# Fitting an antibody to a fungal REM-1 domain

The starting design is an antibody Fv that sits against the helices of its target, the REM-1 domain of a protein kinase C-like protein from Cochliobolus heterostrophus. Every structure, gain, loss and tie described here is computed, not measured.

Target: KYDTPHLGPRIQLMLTQLEFKLSVEKQYKDGIEKMVRLYQMEGDRKSKQDAEAKRIESNQKIQLLKHSLKRYEDLHVD

Starting design: VH: QVQLVQSGAEVKKPGASVKVSCKGSGYTFTSSEIHWVRQAPGQRLEWIGEIDLLIRKIKYNQKFKGRVTLTVDISASTAYMELSSLRSEDTAVYYCARESWTGGLDIWGQGTLVTVSS VL: DVVMTQSPLSLPVTPGEPASISCRSSQSLFEPGTPDQFNWYLQKPGQSPQLLIYGISNRFSGVPDRFSGSGSGTDFTLKISRVEAEDVGVYYCMQSLHLPYTFGQGTKVEIK

Numbering runs sequentially along each chain, without an antibody scheme. Binder residues are marked heavy or light; the others belong to the target.

The heavy chain makes most of the contacts. Its acidic side chains meet Lys26 and Lys66, while heavy Leu54, Ile55 and Trp101 supply packing. Each candidate modifies the template, the best design so far.

## Heavy Glu33 to Asp, heavy Leu54 to His

Heavy Glu33 forms salt bridges with Lys26 and Lys66, and heavy Leu54 rests against Leu22, Ser23 and Lys26. Would this candidate outcompete the template?

No, it is predicted to lose badly. No reliable pose emerges, so contacts cannot explain why.

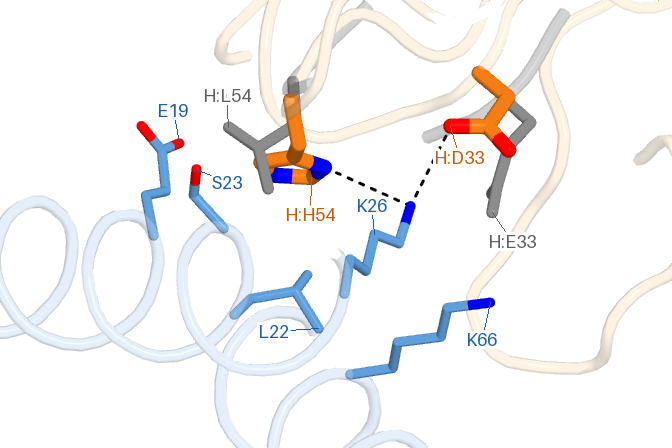
Heavy Glu33 to Asp and Leu54 to His near target Leu22, Lys26 and Lys66, with old side chains gray, new ones orange and target residues blue. Throughout, dashed lines are the polar contacts of just the one model drawn; some don't hold up in repeat predictions, and the text doesn't count them.

## Light Gly33 to Phe, light Thr34 to Ser

Light Gly33 grazes Ile56 and Gln60, and light Thr34 grazes Ile56 and Asn59. What is the verdict?

About neutral, as modelled. Light Phe33 makes a backbone hydrogen bond with Gln60, while light Ser34 stays peripheral. A backbone bond lost between heavy Thr28 and Glu73 may offset any gain.

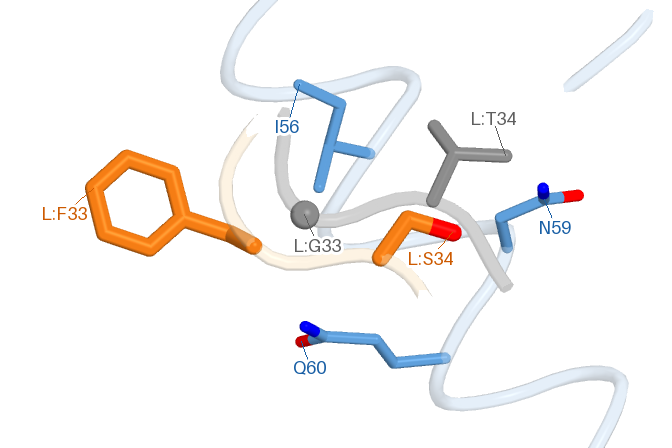
Light Gly33 to Phe and Thr34 to Ser near target Ile56, Asn59 and Gln60.

## Heavy Thr28 to Arg, heavy Trp101 to Leu

Heavy Thr28 hydrogen-bonds to Glu73, and heavy Trp101 covers Gln63, Lys66, His67 and Lys70. Is it true that these replacements impair recognition?

Not true; predicted recognition improves, and both carry forward. Heavy Arg28 reaches Gln12 and Leu15 and forms a salt bridge with Glu19. Heavy Leu101 nestles against Lys66, Leu69 and Lys70. Together, charge pairing and nonpolar fit probably outweigh the salt bridges lost at Lys66.

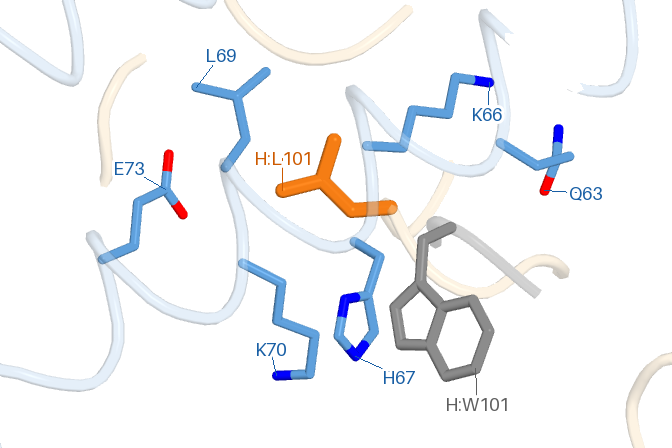
Heavy Trp101 to Leu near target Lys66, Leu69 and Lys70.

## Heavy Ser31 to Arg, light Thr34 to Val, light Tyr101 to His

Heavy Ser31 hydrogen-bonds to Glu19, and light Thr34 to Asn59; light Tyr101 has no lasting contact. Would this candidate beat the template?

Yes, it is expected to, and it becomes the template. Heavy Arg31 bridges Glu19 and Glu73 while lying against Leu69. Light Val34 leans on Asn59, and light His101 stays unengaged. Arginine's reach and charge seem suited to this acidic patch, though its contribution is not isolated.

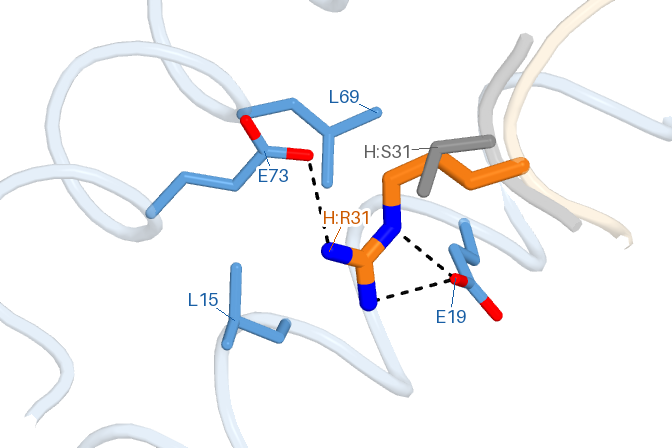
Heavy Ser31 to Arg near target Glu19, Leu69 and Glu73.

## Heavy Glu33 to Asp, light Glu31 to Arg, light Gln37 to Pro

Heavy Glu33 pairs with Lys26, and light Glu31 with Arg55; light Gln37 has no stable target partner. What is the verdict here?

Roughly neutral in the prediction. Heavy Asp33 keeps its bridge, and light Pro37 adds no contact. Light Arg31 approaches the like-charged Arg55 but also pairs with Glu52, which may compensate.

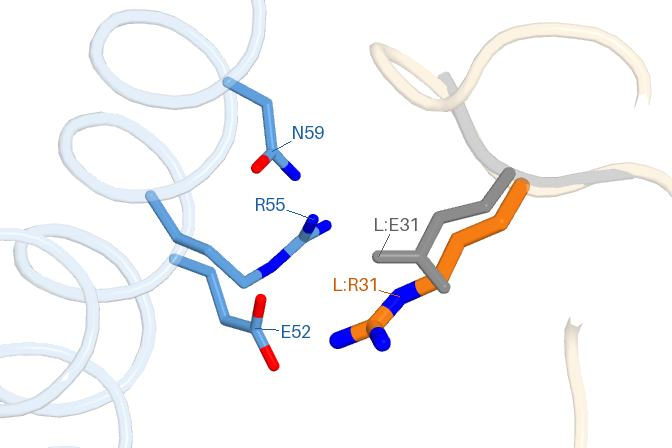
Light Glu31 to Arg near target Glu52 and Arg55.

## Heavy Thr30 to Ile, light Pro35 to Asp

Heavy Thr30 now lacks a consistent contact, while light Pro35 rests on Gln63. Would recognition suffer?

No, computed recognition stays about steady. Heavy Ile30 only brushes Glu19. Light Asp35 adds a hydrogen bond to Gln63, perhaps worth little more than the bonds to water it replaces.

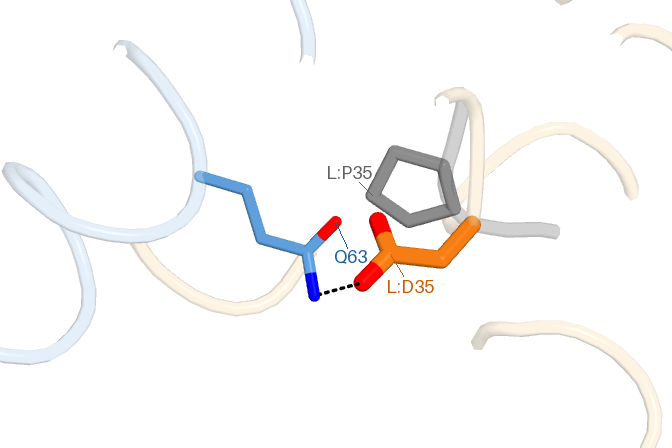
Light Pro35 to Asp near target Gln63.

## Light Glu31 to Arg, light Pro35 to Asp

In the template, light Glu31 bridges to Arg55 and light Pro35 touches Gln63. Would this pairing compete better for the target?

No, it is predicted to lose. Light Asp35 again bonds to Gln63, but light Arg31 faces Arg55 without a bridge to Glu52. Unrelieved repulsion is a likely cost, as is the bridge lost between heavy Arg28 and Glu19.

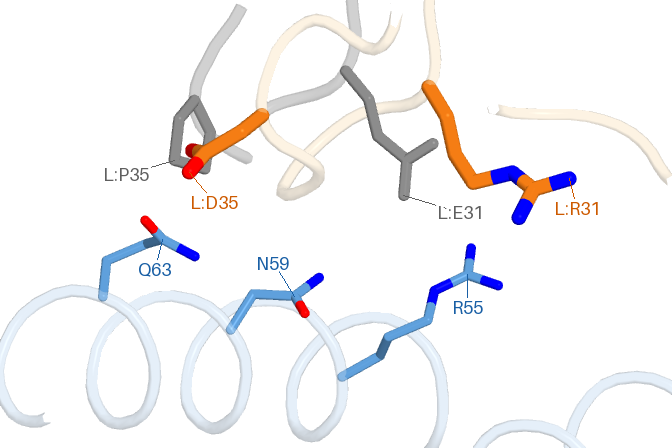
Light Glu31 to Arg and Pro35 to Asp near target Arg55 and Gln63.

## Heavy Lys57 to Met, heavy Leu101 to Met

Heavy Lys57 pairs with Asp30, and heavy Leu101 lies against Lys66, Leu69 and Lys70. How are the methionines judged?

Detrimental, by computation. Heavy Met57 touches Asp30 but cannot form a salt bridge, and heavy Met101 loses Lys70. Either loss could be responsible.

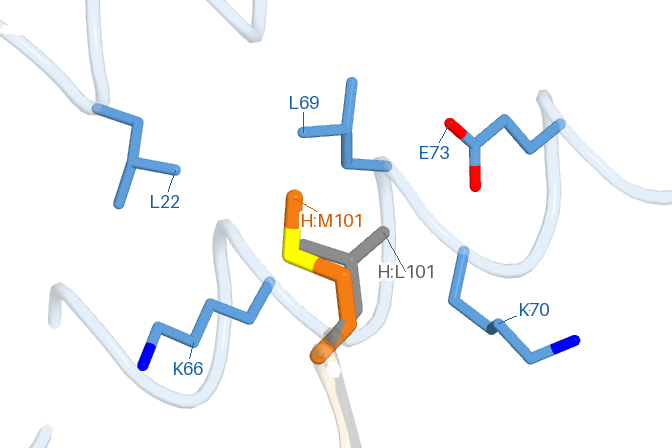
Heavy Leu101 to Met near target Lys66, Leu69 and Lys70.

## Light Pro35 to Asp, light Gln37 to Pro

Light Pro35 meets Gln63, whereas light Gln37 has no regular target contact. Is it true that replacing them harms recognition?

Not true; modelled recognition hardly moves. Light Asp35 bonds to Gln63 and light Pro37 remains uninvolved, again suggesting that this extra bond adds little.

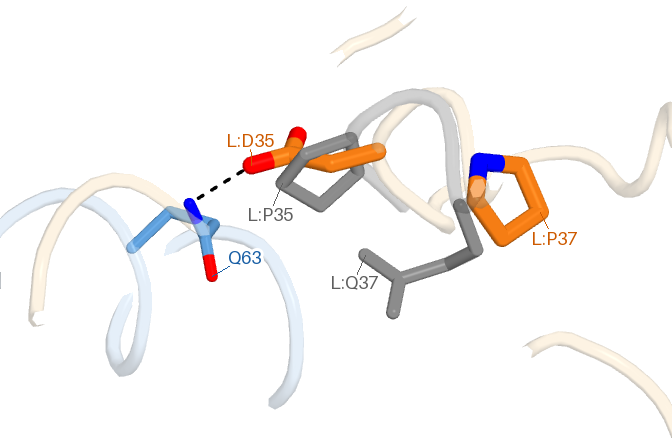
Light Pro35 to Asp and Gln37 to Pro, with target Gln63.

## Heavy Leu54 to Thr, light Pro32 to Trp

Heavy Leu54 sits against Leu22 and Ser23, and light Pro32 skims Ile56. Would this candidate outdo the template?

No, it is expected to fall far behind. Heavy Thr54 hydrogen-bonds with Ser23 and Lys26, and light Trp32 presses on Ile56. These gains probably cannot repay the lost Leu22 packing and the broken bridges from heavy Arg28 and Arg31 to Glu19.

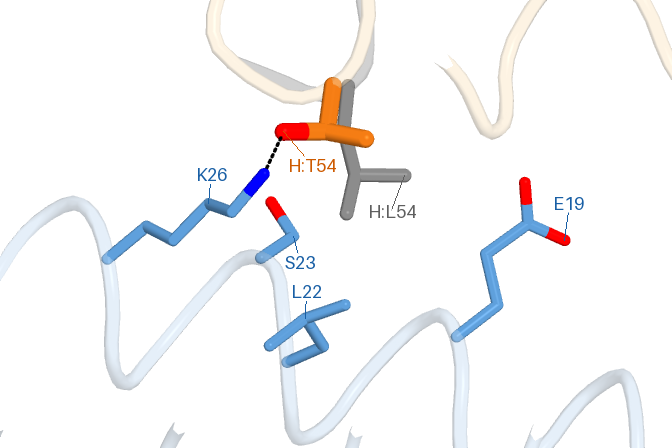
Heavy Leu54 to Thr near target Leu22, Ser23 and Lys26.

## Heavy Arg31 to Leu, heavy Lys57 to Asn

Heavy Arg31 pairs with Glu19 and Glu73, and heavy Lys57 with Asp30. What is the verdict on these replacements?

Detrimental, as predicted binding weakens. Heavy Leu31 still touches Glu19 and Leu69, while heavy Asn57 disengages. Both give up salt bridges, suggesting that these acidic sites prefer positive partners.

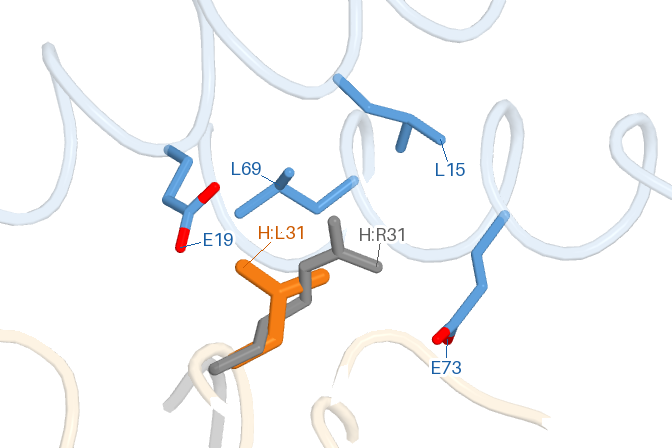
Heavy Arg31 to Leu near target Glu19, Leu69 and Glu73.

## Heavy Arg28 to Asn, heavy Leu101 to Ile

Heavy Arg28 bridges to Glu19, and heavy Leu101 contacts Lys66, Leu69 and Lys70. Would these replacements impair recognition?

Yes, predicted recognition drops sharply. Heavy Asn28 scarcely reaches Glu19, whereas heavy Ile101 keeps the same neighbours. The missing salt bridge is a plausible cause, though isoleucine's different branching may also matter.

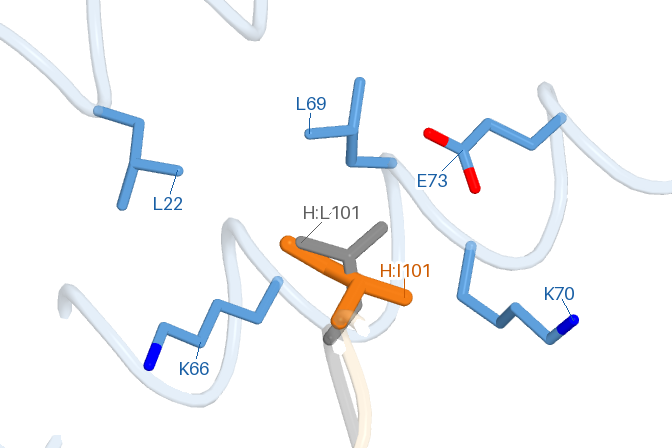
Heavy Leu101 to Ile near target Lys66, Leu69 and Lys70.

## Heavy Glu33 to Asp, light Pro35 to Thr

Heavy Glu33 pairs with Lys26, and light Pro35 leans on Gln63. Would this candidate outcompete the template?

Yes, by a slight computed margin, and both replacements are kept. Heavy Asp33 holds Lys26, light Thr35 hydrogen-bonds to Gln63, and heavy Glu99 regains its bridge to Lys66. The gain may reflect a small resettling of the interface.

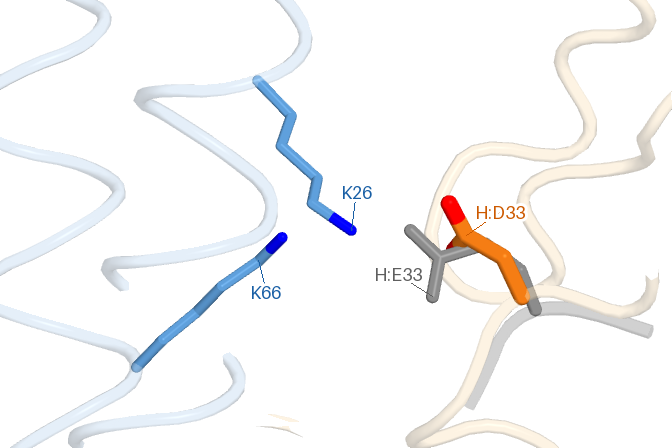
Heavy Glu33 to Asp near target Lys26 and Lys66.

## Heavy Gly26 to Trp, heavy Ile55 to Glu, light Gly33 to Tyr

Heavy Gly26 grazes Lys1, heavy Ile55 covers Ser23, Lys26 and Gln27, and light Gly33 brushes Gln60 and Gln63. What is the verdict?

Strongly detrimental, as modelled. Heavy Trp26 finds no partner, heavy Glu55 nears the like-charged Asp30, and light Tyr33 lies against Ile56, Asn59 and Gln60. Repulsion or added bulk may explain why the pose shifts, parting heavy Arg31 from Glu73 and heavy Asp33 from Lys26.

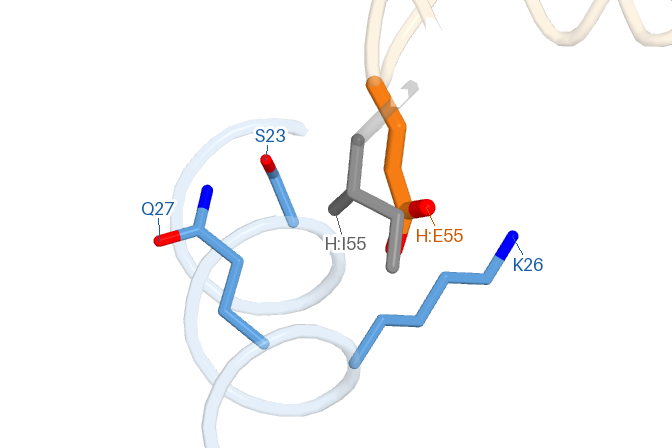
Heavy Ile55 to Glu near target Ser23, Lys26 and Gln27.

## What does this target want?

The best design carries heavy Arg28, Arg31, Asp33 and Leu101 with light Val34, Thr35 and His101. It is predicted to be far better than the start, with a confidently modelled interface.

Final design: VH: QVQLVQSGAEVKKPGASVKVSCKGSGYRFTRSDIHWVRQAPGQRLEWIGEIDLLIRKIKYNQKFKGRVTLTVDISASTAYMELSSLRSEDTAVYYCARESLTGGLDIWGQGTLVTVSS VL: DVVMTQSPLSLPVTPGEPASISCRSSQSLFEPGVTDQFNWYLQKPGQSPQLLIYGISNRFSGVPDRFSGSGSGTDFTLKISRVEAEDVGVYYCMQSLHLPHTFGQGTKVEIK

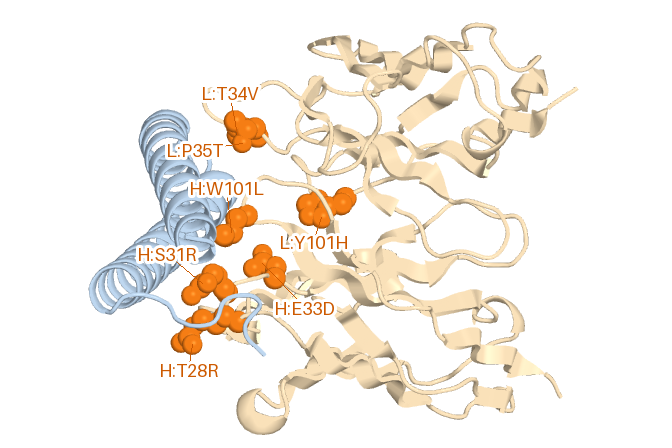
The final complex, with the target pale blue, the binder pale orange and changed side chains as orange spheres.

The predictions favor matched charges: arginines at heavy 28 and 31 for the Glu19 and Glu73 patch, lysine at heavy 57 for Asp30, and acids at heavy 33 and 52 for Lys26, heavy 99 for Lys66 and light 31 for Arg55. Among these, they favor nonpolar packing from heavy Leu54, Ile55 and Leu101. Light 35 accepts small polar side chains beside Gln63.

They disfavor removing those positive charges, placing unrelieved like charges near Arg55 or Asp30, and making heavy 54 or 55 polar. Because every candidate combines replacements, each single-position preference remains an inference.